Editing an antibody Fv against KhpA

The surface covered on KhpA, an RNA-binding protein from Borreliella burgdorferi, runs from its helices and a glycine- and arginine-rich loop across neighbouring strands to the acidic end of the chain. Isoleucines lie among its charged side chains.

The target sequence is: MKEYGNEIELIEFIVKSLVDKEDEVKLNVIEGEKSTILELRVSQSDVGKIIGRRGRIARAIRTLLGACAAKTNRRVQLEILD

The starting Fv is: VH: QVQLQESGPGLVKPSETLSLTCTVSGFSVKNYLLHWVRQAPGKGLEWLGVIGSDEYTDYNTPFTSRLTISVDTSKNQFSLKLSSVTAADTAVYYCARSLTGYFSHWGQGTLVTVSS VL: EIVLTQSPDFQSVTPKEKVTITCRASQSVDENLHWYQQKPDQSPKLLIKHAFILQSGIPSRFSGSGSGTDFTLTINSLEAEDAATYYCQQTESEPYTFGQGTKLEIK

Here is the predicted structure of the unmutated complex.
Amino acid sequence: MKEYGNEIELIEFIVKSLVDKEDEVKLNVIEGEKSTILELRVSQSDVGKIIGRRGRIARAIRTLLGACAAKTNRRVQLEILD
Amino acid sequence: QVQLQESGPGLVKPSETLSLTCTVSGFSVKNYLLHWVRQAPGKGLEWLGVIGSDEYTDYNTPFTSRLTISVDTSKNQFSLKLSSVTAADTAVYYCARSLTGYFSHWGQGTLVTVSS
Amino acid sequence: EIVLTQSPDFQSVTPKEKVTITCRASQSVDENLHWYQQKPDQSPKLLIKHAFILQSGIPSRFSGSGSGTDFTLTINSLEAEDAATYYCQQTESEPYTFGQGTKLEIK
């Protein structure tokens, strides 16, 4: 069941606000055992903008996703791809 | 396409400084987290430390006083210096890159032997 | 520091059997637990990321499960090429740590 529209829209909005190459942002959904994984791809030149210093930006995004996903009784995790 | 390659002396004398360079191609060092990992012969993997895109570093606890990781963006390289080595520092040294911690790409590894 | 303990240390197995390797963390790592395969004289190769996500290009006979402190790597139908040492790694907190390794040998 693919009713993660709120989480998907949230991630796309945040990521596109942080990157230079918005048109290269790609998000894919993978069903996991206990959670749903959102796979994110961005331009190589934008990777640092999503990760942040010591991973702080990526971790903040994951925290927000966790809060949103609590409503759906599932864990949603962000995976940033190479 | 994506490649990491370690280089440096294969033999280092006790008490001296082990110095290695990782040369990369297929990506820019400024866009990824860059790690050093080592493996003593017949032993497991040991994470040494990381350098980030803004050159902040974090080192595994046993190495905080001896380890320096640095990056040279103009050469697309990053480096490791480990001071005051002993025989216990004999290992294969790997460089690796990550985005969020796991290491999807590794160098081939280079053996460094600490011996008189 | 988070200690990862793998079980078993060694296992000798017959092709086509199901193989299970476990990794236990000394404190919760959520799903920030990854699995690597290392063959002799080679660099480690990422198999599973975030406990259960198969890395691109890895055969589907490999799978991972778990969350928190208890994790499992499964090889559903072992092939001869799977003889290797397997490591878990946590990235929940620095310093990043690896399990001690599990060596699989083929009979």

Every structure and change in binding described here is a computer prediction rather than an experimental observation. Residues are numbered sequentially along each chain, not by an antibody scheme. Each step edits the working design, the best variant so far, and is compared with it.

Step 1 combines heavy-chain S104→H in CDR-H3 with light-chain F52→S in CDR-L2, and is predicted to impair binding. One site gains a ring and the other loses one. Neither the starting Fv nor this variant can be placed reliably on the target, so contacts offer no explanation, and the edits are dropped.

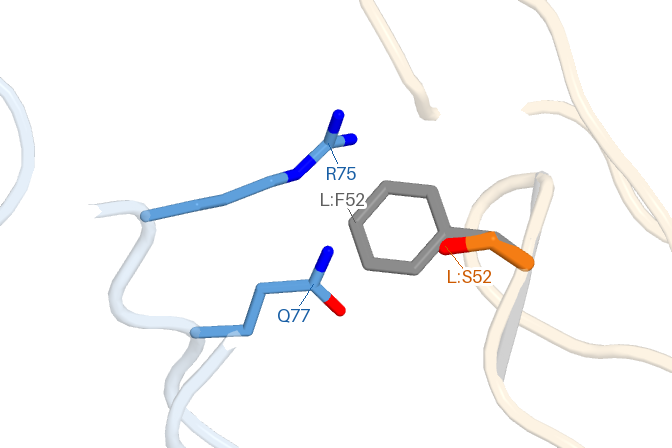
Light-chain F52→S near target R75 and Q77, with the old binder laid onto the new pose, the old side chain gray, the new one orange and target residues blue. The close-ups each come from a single predicted structure, whose polar contacts are dashed; the description keeps to bonds found in a majority of the models.

In step 2, heavy-chain F27→S in CDR-H1 and light-chain F52→N are together predicted to impair binding. Both replace an aromatic ring with a small polar group. The binding geometry is still uncertain, leaving the cause open, and the starting Fv remains the working design.

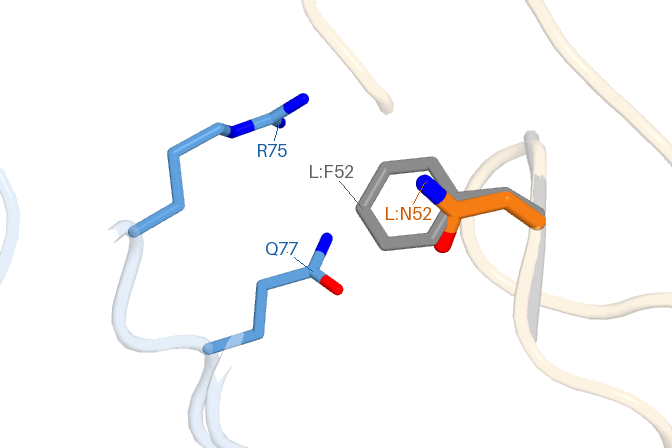
Light-chain F52→N near target R75 and Q77, with the old binder laid onto the new pose.

Step 3 pairs heavy-chain L99→A in CDR-H3 with light-chain D30→G in CDR-L1, and is predicted to improve binding. The Fv now takes up a defined position, with the alanine against target I51 and the glycine making no lasting contact. A shorter side chain may let CDR-H3 settle onto the surface, although this step cannot separate the two edits. Both are carried forward.

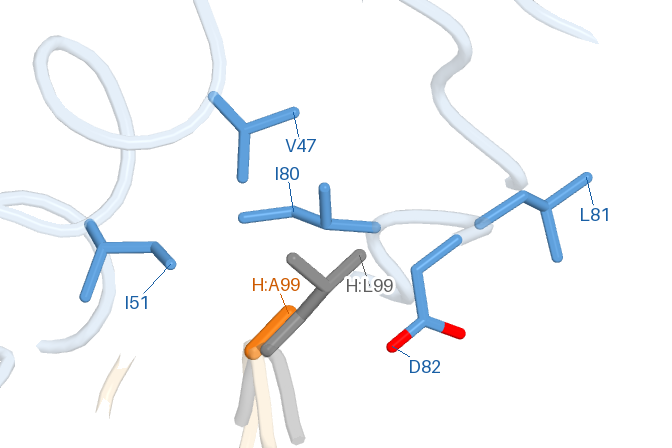
Heavy-chain L99→A among target V47, I51, I80, L81 and D82.

Step 4, heavy-chain G52→Y in CDR-H2 with heavy-chain T100→V in CDR-H3, is predicted to improve binding greatly. The glycine has no stable partner, whereas the tyrosine lies against target R54 and G55, where a flat ring can cover an arginine side chain and exposed backbone. Valine keeps threonine's contacts with target R62 and I80 but replaces a hydroxyl with a methyl, plausibly a better neighbour for isoleucine.

Nearby, heavy-chain A99 leaves target I51, and both its backbone and heavy-chain Y102 gain hydrogen bonds to target D82. Either edit, or this rearrangement, could supply the benefit. Both edits join the working design.

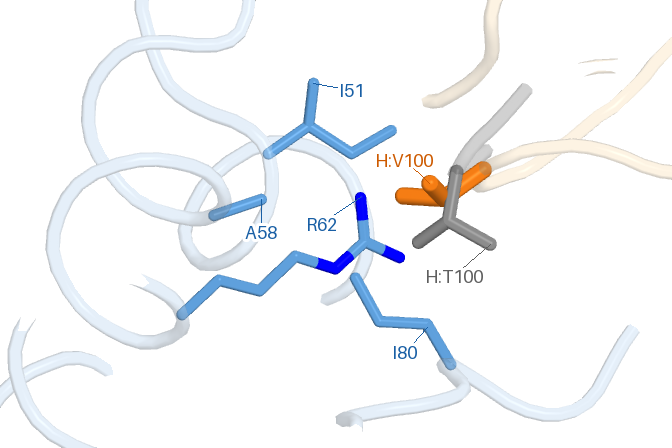
Heavy-chain T100→V among target I51, A58, R62 and I80.

Light-chain E31→H in CDR-L1, the edit of step 5, is predicted to improve binding slightly. Histidine retains the hydrogen bond to target S35 and gives up a salt bridge to target R75. Meanwhile light-chain K49 gains a salt bridge to target E39, and light-chain H50 replaces heavy-chain Y102 in hydrogen bonding to target E79. Removing a negative charge may help the light chain sit against these acidic strands. The edit is kept.

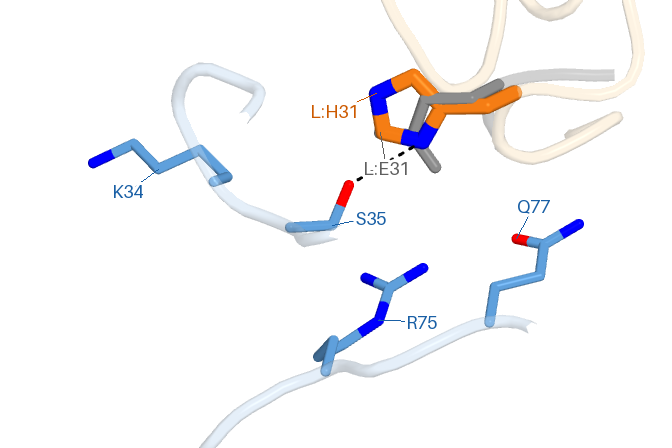
Light-chain E31→H beside target K34, S35, R75 and Q77.

Step 6 makes heavy-chain L33→F in CDR-H1 and light-chain H31→E, a pair predicted to impair binding severely. Leucine rests on target I51; phenylalanine also reaches target G48, the Fv shifts, and backbone hydrogen bonds from CDR-H1 to target Q44 and G48 disappear. The glutamate regains its salt bridge to target R75. Since that reversal undoes only a slight gain, crowding by the ring is a reasonable suspicion, though it is not tested alone. Neither edit is kept.

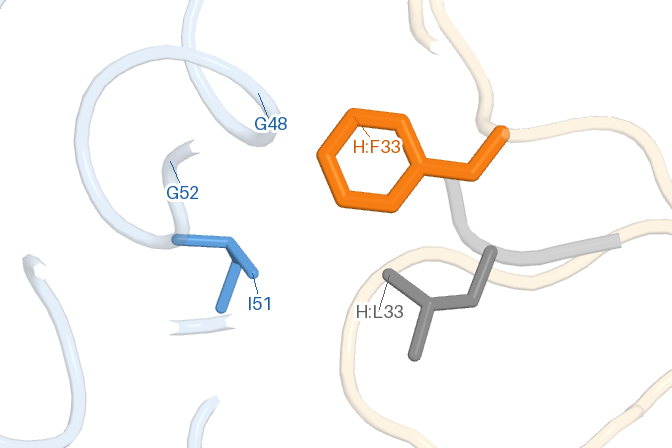
Heavy-chain L33→F beside target G48, I51 and G52.

In step 7, heavy-chain A99→L is predicted to impair binding sharply. Alanine fits against target I80 and D82 while its backbone hydrogen bonds to D82, but with leucine no dependable complex emerges. This isolates the position edited in step 3 and suggests that so close an approach leaves little room for a side chain. Alanine stays.

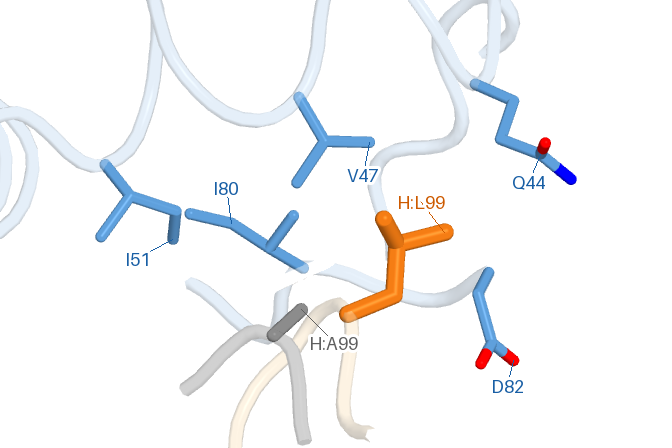
Heavy-chain A99→L among target Q44, V47, I51, I80 and D82.

Step 8 tests heavy-chain L33→A, which is predicted to impair binding greatly. Alanine scarcely reaches target I51, and heavy-chain A99 loses its contact with target I80. Heavy-chain Y52 trades target G55 for I51, apparently without making up the loss. Read with step 6, this suggests that leucine is large enough to cover I51 without displacing its own loop, and it is retained.

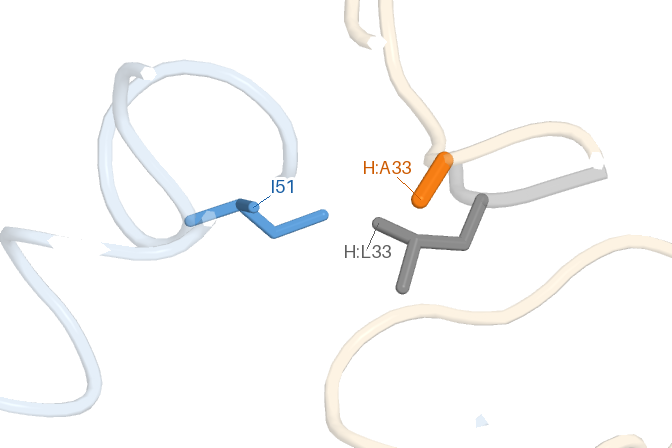
Heavy-chain L33→A beside target I51.

Light-chain I53→W in CDR-L2, in step 9, is predicted to impair binding strongly. Isoleucine makes a compact hydrophobic contact with target I30 and I37. Tryptophan keeps this and spreads onto target E39 and E79, while the salt bridge from light-chain K49 to E39 is lost. The ring may shield these acids from water without compensating their charge, so touching more surface need not help. The edit is discarded.

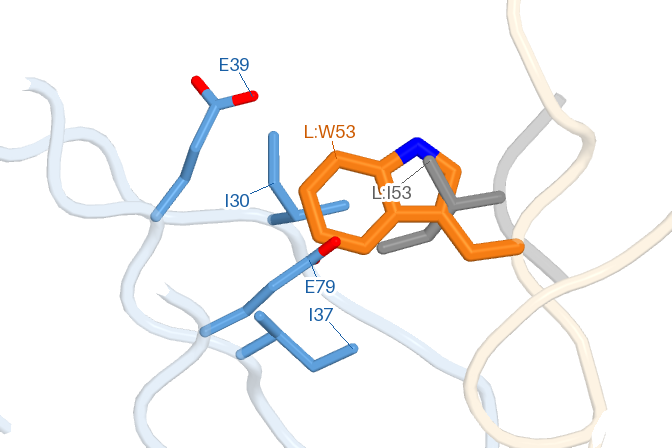
Light-chain I53→W among target I30, I37, E39 and E79.

Step 10 introduces heavy-chain A99→M and is predicted to impair binding severely. The close fit against target I80 and D82 gives way to an uncertain placement of the Fv. Flexible, unbranched methionine fares like leucine, which points to size as the likely problem. The working design keeps alanine.

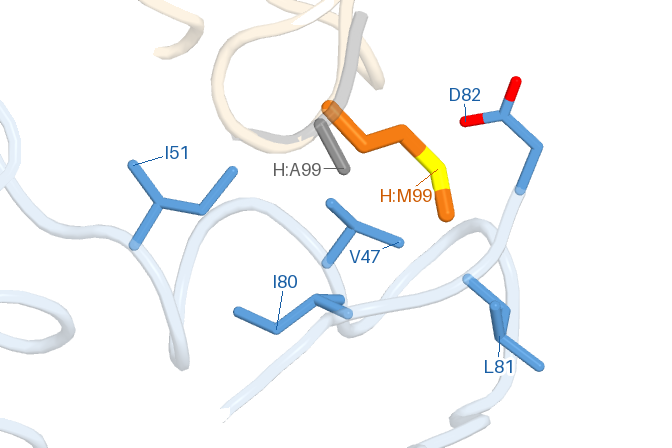
Heavy-chain A99→M among target V47, I51, I80, L81 and D82.

With light-chain Q55→K in CDR-L2 and light-chain E92→W in CDR-L3, step 11 is predicted to leave binding about the same. The glutamine only grazes target D82, and lysine finds no steady partner. Tryptophan replaces a salt bridge to target R62 with packing on that arginine, perhaps an even exchange, since aromatic rings also associate with cations. Neither edit is adopted.

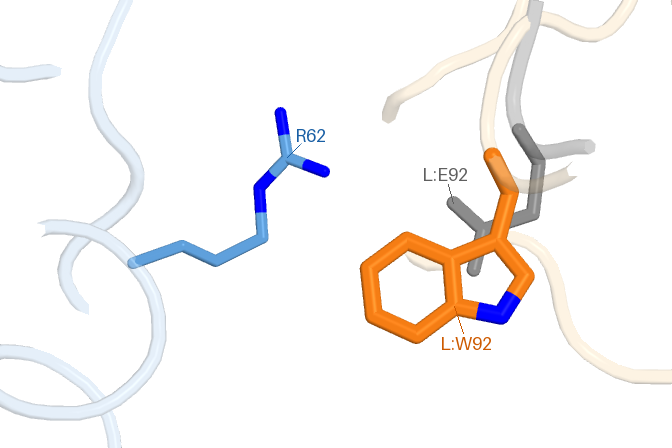
Light-chain E92→W beside target R62.

Step 12 joins heavy-chain Y56→D in CDR-H2 to light-chain Y96→L in CDR-L3, and is predicted to impair binding greatly. Beforehand, the heavy-chain tyrosine lies against target R54 and the light-chain tyrosine has no persistent target contact; afterwards the complex is poorly defined. Lost packing on R54 or lost support within the Fv could be responsible. Both tyrosines stay.

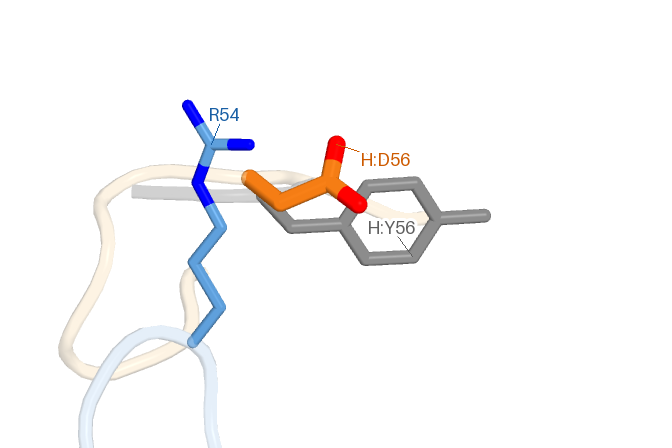
Heavy-chain Y56→D near target R54, with the old binder laid onto the new pose.

In step 13, the CDR-L2 edits light-chain H50→K and F52→S are predicted to impair binding severely. In the working design, the histidine touches and hydrogen bonds to target E79, and the phenylalanine covers target G32 and I37. The variant alters both of these contacts at once and has no reliable docking position. It is set aside.

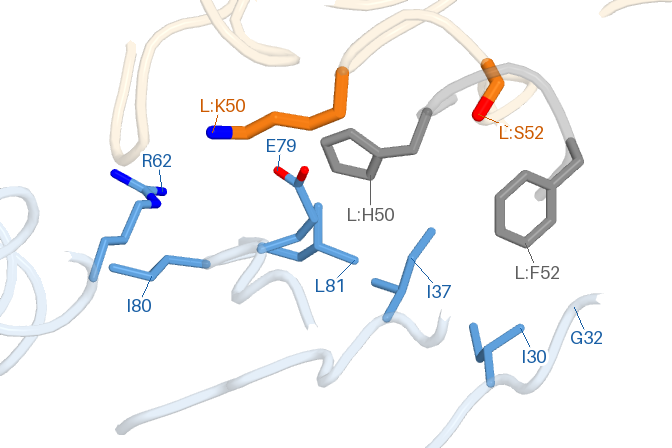
Light-chain H50→K and F52→S with target residues including I30, G32, I37 and E79.

Step 14 makes light-chain H50→K alone, and binding is predicted to be essentially unchanged. Lysine still lies against target E79 but hydrogen bonds to target Q77 instead. This tolerance implicates F52→S in the loss at step 13, at least alongside the lysine, probably because serine cannot cover the nonpolar patch. Steps 1 and 2 are consistent with that reading. Histidine remains in the working design.

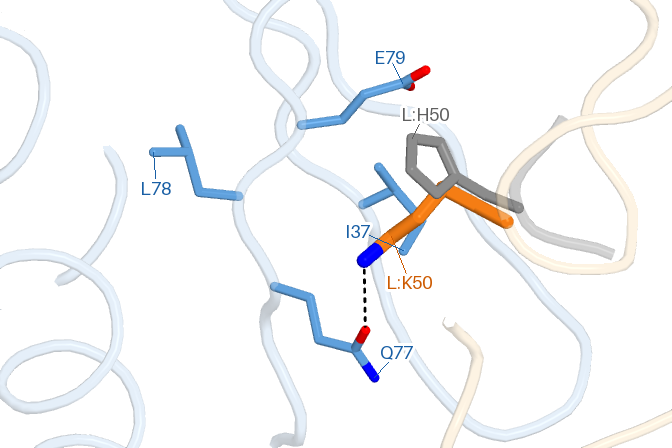
Light-chain H50→K among target I37, Q77, L78 and E79.

Heavy-chain N31→Y in CDR-H1 and heavy-chain Y52→L, combined in step 15, are predicted to impair binding strongly. The asparagine touches target S45 and makes a backbone-to-backbone hydrogen bond with target G48, while heavy-chain Y52 covers target R54 and G55. The variant cannot be positioned with confidence. Added bulk at the helix, the missing ring at the loop, or both may be the cause, and the pair is dropped.

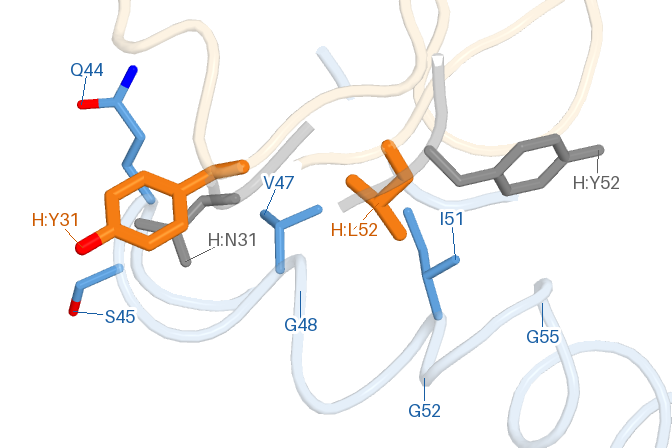
Heavy-chain N31→Y and Y52→L with target residues including S45, G48, I51 and G55.

Step 16, heavy-chain Y56→W with light-chain Q55→P, is predicted to make little difference to binding. Tryptophan rests on target R54 as tyrosine does, suggesting that either aromatic face serves. Proline loses the glutamine's marginal contact with target D82. The working design is unchanged.

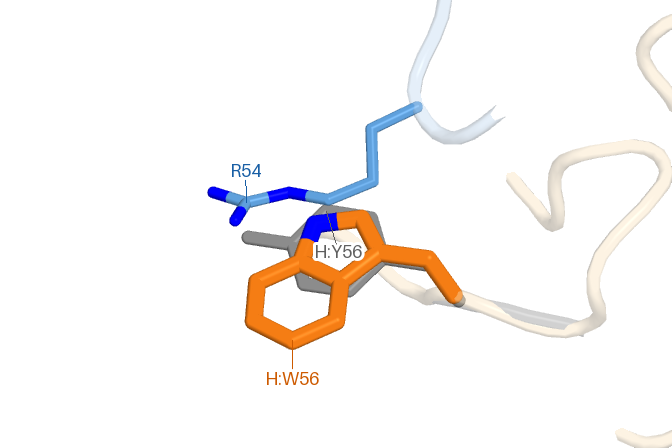
Heavy-chain Y56→W beside target R54.

In step 17, heavy-chain Y102→H in CDR-H3 and light-chain H31→S are predicted to impair binding. Serine preserves the hydrogen bond to target S35. The new histidine engages target E79 in place of tyrosine's partner D82, and heavy-chain A99 and S104 also lose contacts with D82. A looser hold on the target's terminal residue is a plausible explanation, although the edits are not separated. Neither is carried forward.

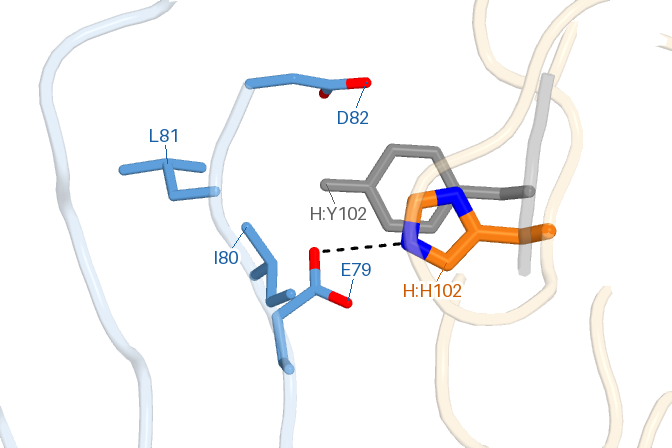
Heavy-chain Y102→H beside target E79, I80, L81 and D82.

The best design overall is the one reached at step 5, carrying heavy-chain G52→Y, L99→A and T100→V with light-chain D30→G and E31→H. It is predicted to bind far better than the starting Fv, with moderate confidence in the modelled interface.

Its sequence is: VH: QVQLQESGPGLVKPSETLSLTCTVSGFSVKNYLLHWVRQAPGKGLEWLGVIYSDEYTDYNTPFTSRLTISVDTSKNQFSLKLSSVTAADTAVYYCARSAVGYFSHWGQGTLVTVSS VL: EIVLTQSPDFQSVTPKEKVTITCRASQSVGHNLHWYQQKPDQSPKLLIKHAFILQSGIPSRFSGSGSGTDFTLTINSLEAEDAATYYCQQTESEPYTFGQGTKLEIK

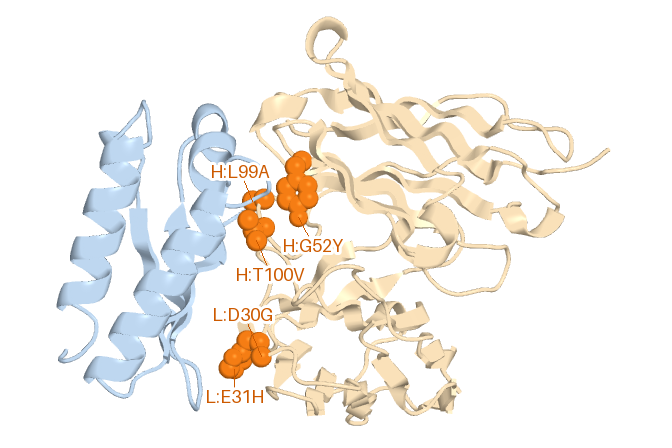
The whole final complex, with the target pale blue, the binder pale orange and side chains that differ from the start shown as orange spheres.

Against KhpA, the predictions favor a CDR-H3 that closely approaches target I80 and D82. That means a small side chain at heavy-chain 99, with heavy-chain R97, Y102 and S104 supplying polar partners for D82. They favor a medium-sized aliphatic residue at heavy-chain 33 against target I51, with the CDR-H1 backbone free to hydrogen bond to the helix. Aromatic rings at heavy-chain 52 and 56 around target R54, and valine at heavy-chain 100, also appear suitable, though that evidence comes from paired edits.

Across the strands, the predictions favor light-chain F52 and I53 over target I30, G32 and I37, light-chain K49 paired with target E39, and, slightly, histidine over glutamate at light-chain 31. Light-chain positions 50, 55 and 92 appear more tolerant. The changes to avoid are extra bulk at heavy-chain 99 or light-chain 53, shrinking or probably enlarging heavy-chain 33, and removing the aromatic rings that cover the target's loops.